Binder substitutions at the surface of a cupin protein

A phenylalanine in a loop of the target, a quercetin dioxygenase-like cupin family protein from Betaproteobacteria, offered its ring to a 75-residue minibinder. Every structure and outcome here came from a prediction model, and none was confirmed by experiment.

Target sequence: MQSKFVVRPSDVPSYSPANHEGTKNYRLVAPGVNGAQFMEIIYGDIERHAGAVAHAHPGMEQAAYVIEGEATAEIDGVRHHISTGDLMFFPAGVFHDIQVISERIRLLVIYSPPYGEAPEKVIRRESEAQS

Starting binder: SPNSRIAEVELEELGVRIELEVVRGETAKKEVQVDDNTRVMVVARIDRRDRIQVGVAILKDGEMYNLNFVLDPPQ

Initially, binder Thr27, Val43, Arg45 and Gln53 gathered around that ring, Phe95. The binder's first strand paired with the target's C-terminal strand, and its last strand lay against target loops around His57 and Tyr115.

The first candidate, Val9→Ile + Leu11→Phe + Lys29→Glu, improved predicted binding and became the working design. Binder Phe11 kept leucine's contact with target Val122 but exchanged Glu120 for Arg124. Position 9 stayed peripheral, and position 29 had no steady partner. The pose also shifted, moving binder Arg5's salt bridge from target Glu126 to Glu128, so no single substitution could be credited.

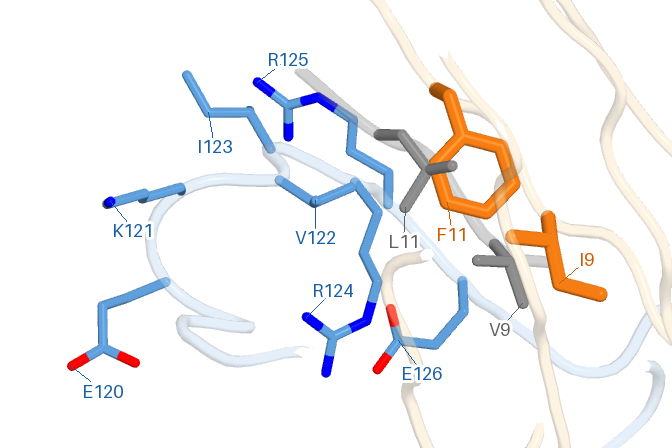
Leu11→Phe and Val9→Ile beside target Glu120 through Glu126, with old side chains gray, new ones orange and target residues blue. Dashes in these pictures mark polar contacts in a single prediction; the text counts only contacts that most of the models share.

Leu71→Ile left predicted binding essentially unchanged and was not kept. Both isomers touched target Glu126 and Glu128, and isoleucine added Ser127, while contacts with target Arg124 were lost elsewhere. This binder loop apparently tolerated either shape.

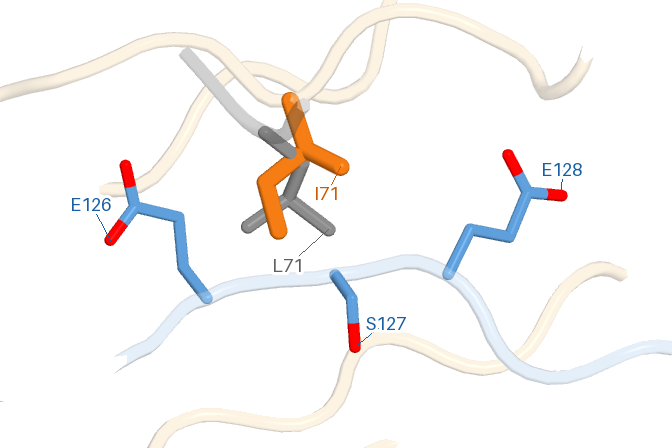
Leu71→Ile with target Glu126, Ser127 and Glu128.

Arg5→Tyr + Asn68→Val was disfavored by the calculation and dropped. Binder Tyr5 rested on target Ala129, giving up the Glu128 salt bridge. Binder Asn68 had touched target His55 and hydrogen-bonded to the Ala56 backbone, whereas valine, with no polar side-chain group, only grazed that loop. Either loss could have mattered.

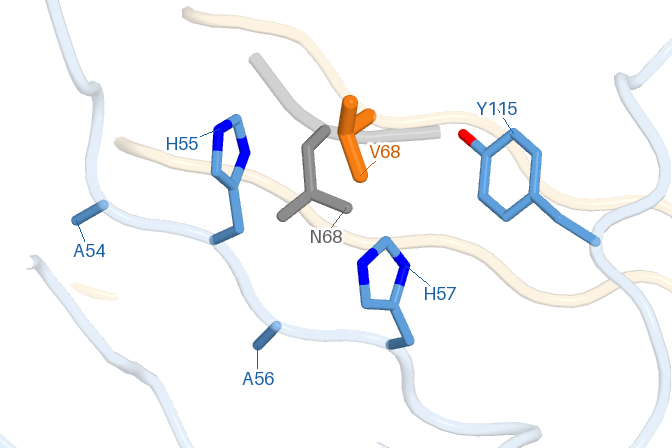
Asn68→Val with target His55, Ala56, His57 and Tyr115.

With Gln53→Ala, predicted affinity increased, and the working design took on the alanine. Glutamine had touched target Ala54 and Phe95, and alanine kept only Phe95. No new contact explained the gain, though a methyl group may have suited the ring better than a flexible polar side chain.

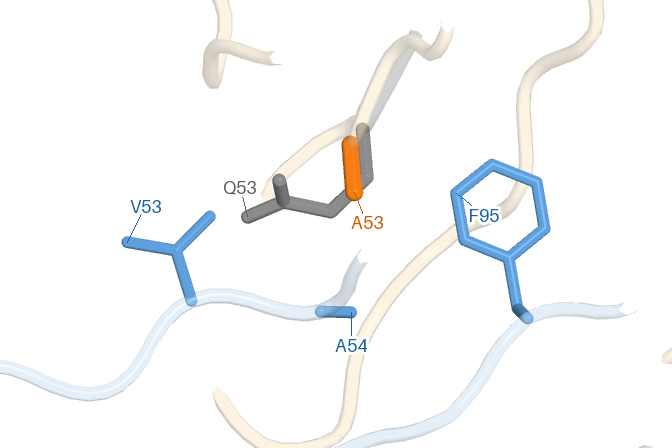
Gln53→Ala with target Val53, Ala54 and Phe95.

Ser1→Leu + Glu10→Arg + Asp72→Val sharply reduced predicted binding and was discarded. Binder Ser1 had only brushed target Ser131, Glu10 had brushed Val122 through Arg124, and Asp72 had no steady partner. None of the replacements held a contact. Losses so small did not explain the drop, although all the charge changes made the binder more positive.

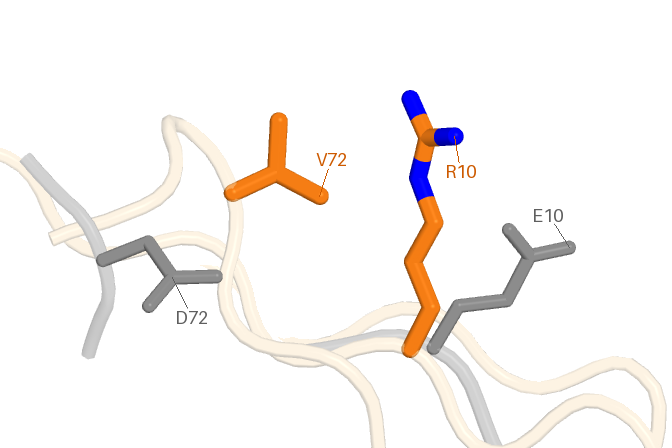
Glu10→Arg and Asp72→Val, with the old binder laid onto the new pose and no target residue near enough to draw.

Ala44→Tyr + Arg48→Gln lowered predicted affinity and was set aside. Binder position 44 stayed at the fringe of target Phe95. Binder Arg48 had formed a salt bridge with target Asp97 and a hydrogen bond with Gln99, while the shorter, neutral glutamine merely skimmed Glu74. Losing that polar anchor was the likelier cause.

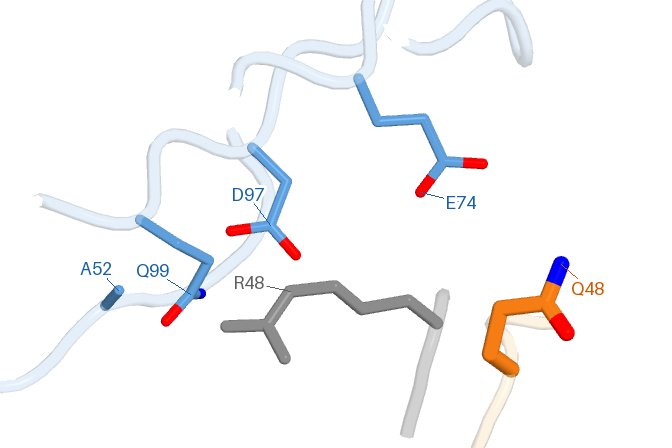
Arg48→Gln with target Glu74, Asp97 and Gln99.

The calculation strongly disfavored Arg48→Leu + Ala57→Pro, which went no further. The complex could not be modelled reliably. Leucine could not reproduce arginine's bonds to target Asp97 and Gln99, and proline, replacing an alanine that touched target Pro58, removed a backbone NH from a binder strand. Either might have been responsible.

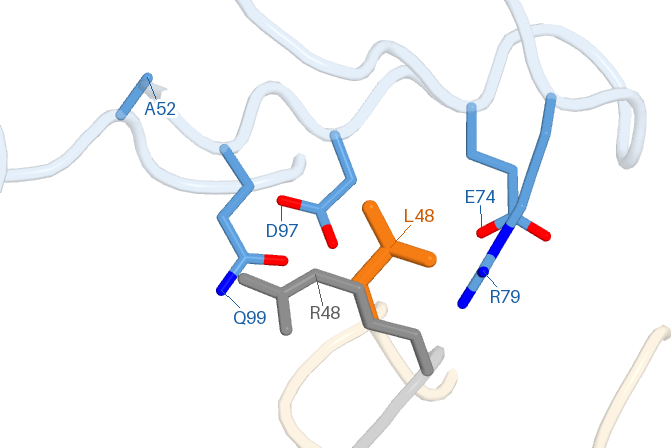
Arg48→Leu with target Glu74, Arg79, Asp97 and Gln99.

Glu10→Phe + Ala44→Pro + Arg48→Gln also greatly reduced predicted binding and was rejected. No trustworthy pose emerged. Binder positions 10 and 44 had been marginal contacts, but the candidate again combined a proline in a strand with loss of the salt bridge to target Asp97.

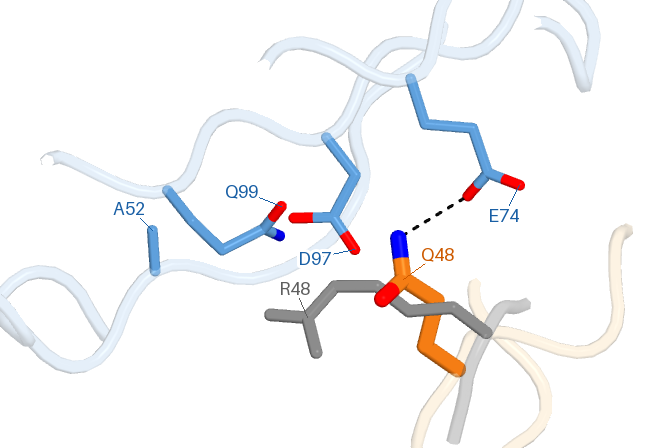
Arg48→Gln with target Ala52, Glu74, Asp97 and Gln99.

For Glu12→Gln + Gly55→Asn, predicted affinity decreased steeply, and the working design stood. Binder Gln12 kept contact with target Ile123 and added backbone hydrogen bonds to Glu120 and Lys121. Binder Gly55 had lain lightly against target Ala56, Pro58 and Phe95, and asparagine pressed on His55 and Ala56. Meanwhile, binder Asn68 lost its hold on those two residues and Ala53 left Phe95, suggesting crowding.

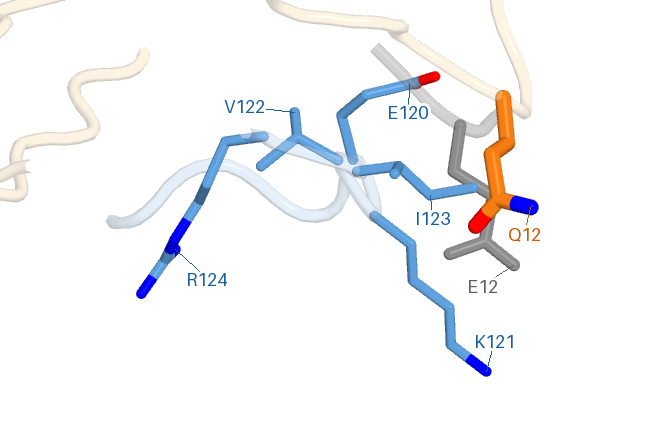
Glu12→Gln with target Glu120, Lys121 and Ile123.

Asp47→Leu + Gly55→Met was heavily disfavored by the calculation and was not retained. Binder Asp47 had made only a glancing contact with target Ala54. Methionine may have overfilled the space beside target Pro58 and Phe95, but without a dependable pose this remained conjecture.

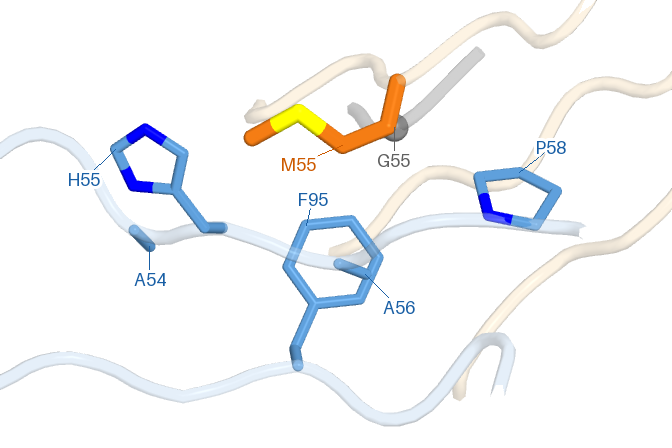
Gly55→Met with target Ala56, Pro58 and Phe95.

Predicted binding was about the same with Val70→Ile + Leu71→Lys + Pro74→His, so the working design stayed. Binder Ile70 made firmer contact with target Val53 than valine had, while positions 71 and 74 let go of target Glu126 and Glu128. Either the effects cancelled or these contacts contributed little.

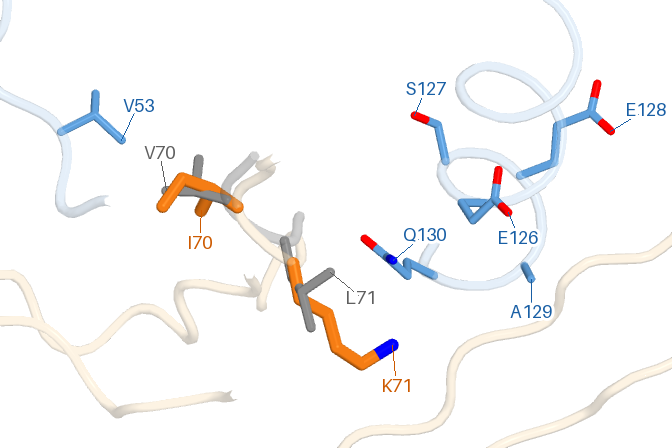
Leu71→Lys and Val70→Ile with target Val53, Glu126 and Glu128.

Glu13→Ala made no clear difference to predicted affinity and was not adopted. The binder glutamate had leaned on target Lys121, while alanine hydrogen-bonded through its backbone to target Glu120. The acidic side chain seemed dispensable.

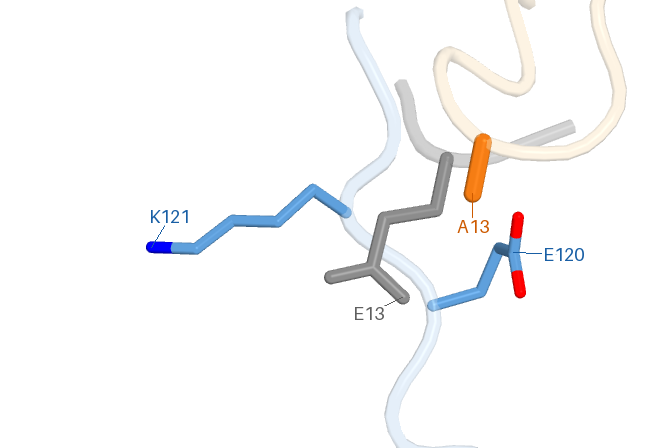
Glu13→Ala with target Glu120 and Lys121.

Ile6→Val + Ala57→Ser + Asn68→Gln likewise left predicted binding level and was not carried forward. Binder Val6 still touched target Ala129 and added a backbone bond to Ser127. Binder Ser57 stayed against target Pro58 and bonded to the Gly59 backbone. Binder Gln68 preserved asparagine's contacts and added a bond to target His57, so the amide's role survived, but the extra hydrogen bonds brought no net gain.

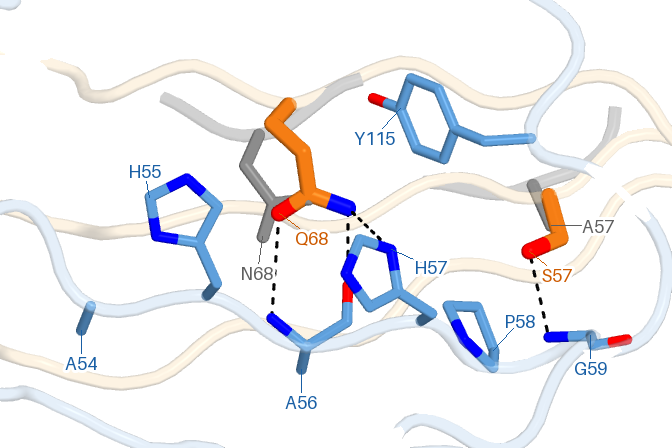
Asn68→Gln and Ala57→Ser with target His55 through Gly59.

Val43→Leu + Met64→Trp decreased predicted affinity and was dropped. Binder Leu43 kept valine's contacts with target Pro58 and Phe95 and added Gly93, while Trp64 lost methionine's contact with target Gly59. Extra bulk at either position could have been the cause.

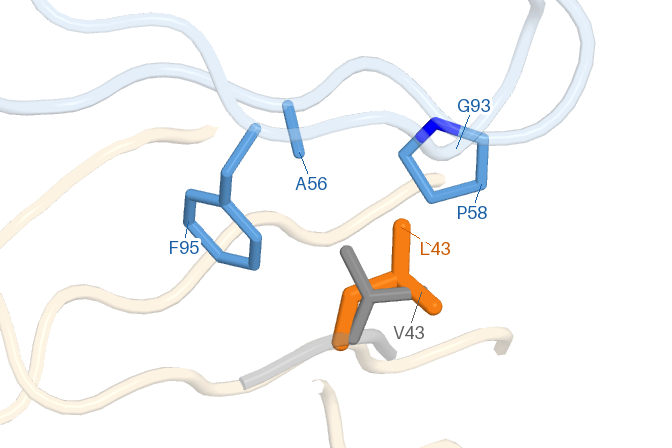
Val43→Leu with target Pro58, Gly93 and Phe95.

Val43→Trp alone greatly reduced predicted binding and was discarded. The model found no convincing pose. The indole was probably too large for the space that valine had occupied against target Pro58 and Phe95.

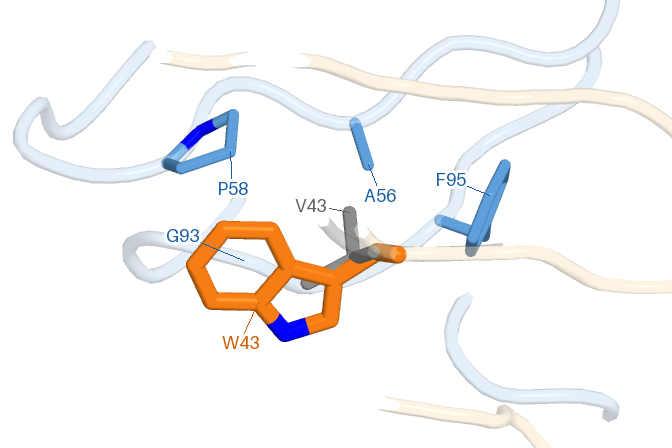
Val43→Trp with target Pro58, Gly93 and Phe95.

Gly55→Ala + Ala57→Gly was favored by the calculation and became the working design. Binder Ala55 settled against target Ala56, Pro58 and Phe95, which glycine had only grazed, while binder positions 57 and 43 eased away from Pro58. Elsewhere, binder Glu8 gained a salt bridge with target Arg125. A methyl group plausibly filled a gap too small for asparagine or methionine, though the two substitutions were never separated.

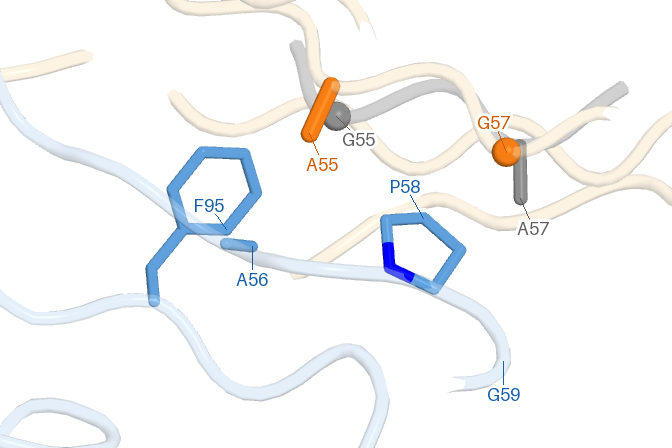
Gly55→Ala and Ala57→Gly with target Ala56, Pro58, Gly59 and Phe95.

That candidate was the best overall, with a confidently modelled interface and far better predicted binding than the start. It carried Val9→Ile + Leu11→Phe + Lys29→Glu + Gln53→Ala + Gly55→Ala + Ala57→Gly.

Final binder: SPNSRIAEIEFEELGVRIELEVVRGETAEKEVQVDDNTRVMVVARIDRRDRIAVAVGILKDGEMYNLNFVLDPPQ

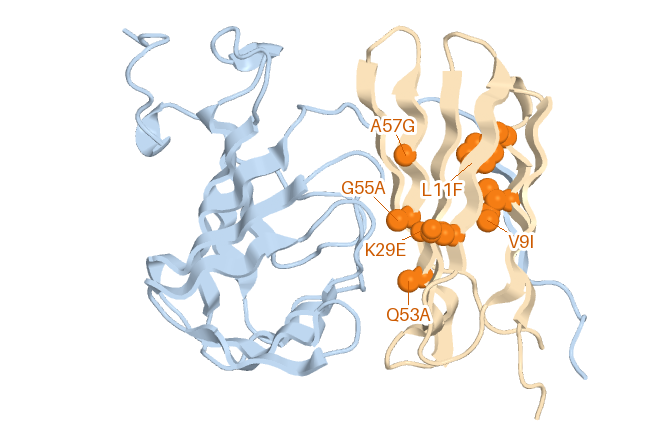
The whole final complex, with the target pale blue, the binder pale orange and side chains that differ from the start as orange spheres.

The predictions favored a binder whose first strand paired with the backbone of target Lys121 through Ser127, with Phe11 against Val122 and with Arg5 and Glu8 meeting the opposite charges of target Glu126 and Arg125. Binder Met64 and Asn66 also bonded to the target backbone at Gly116 and Ala118. Around target Pro58 and Phe95, the calculation preferred compact side chains: valine at binder position 43, alanine at 53 and 55, and glycine at 57 alongside Ala55. Arginine at binder position 48 for target Asp97 and an amide at 68 for the Ala56 backbone looked worth keeping, though neither was tested alone. Binder positions 13 and 71 were permissive. The clearest thing to avoid was tryptophan at 43, followed, on evidence from combined substitutions, by anything larger than alanine at 55, proline in the binder's strands and loss of Arg48.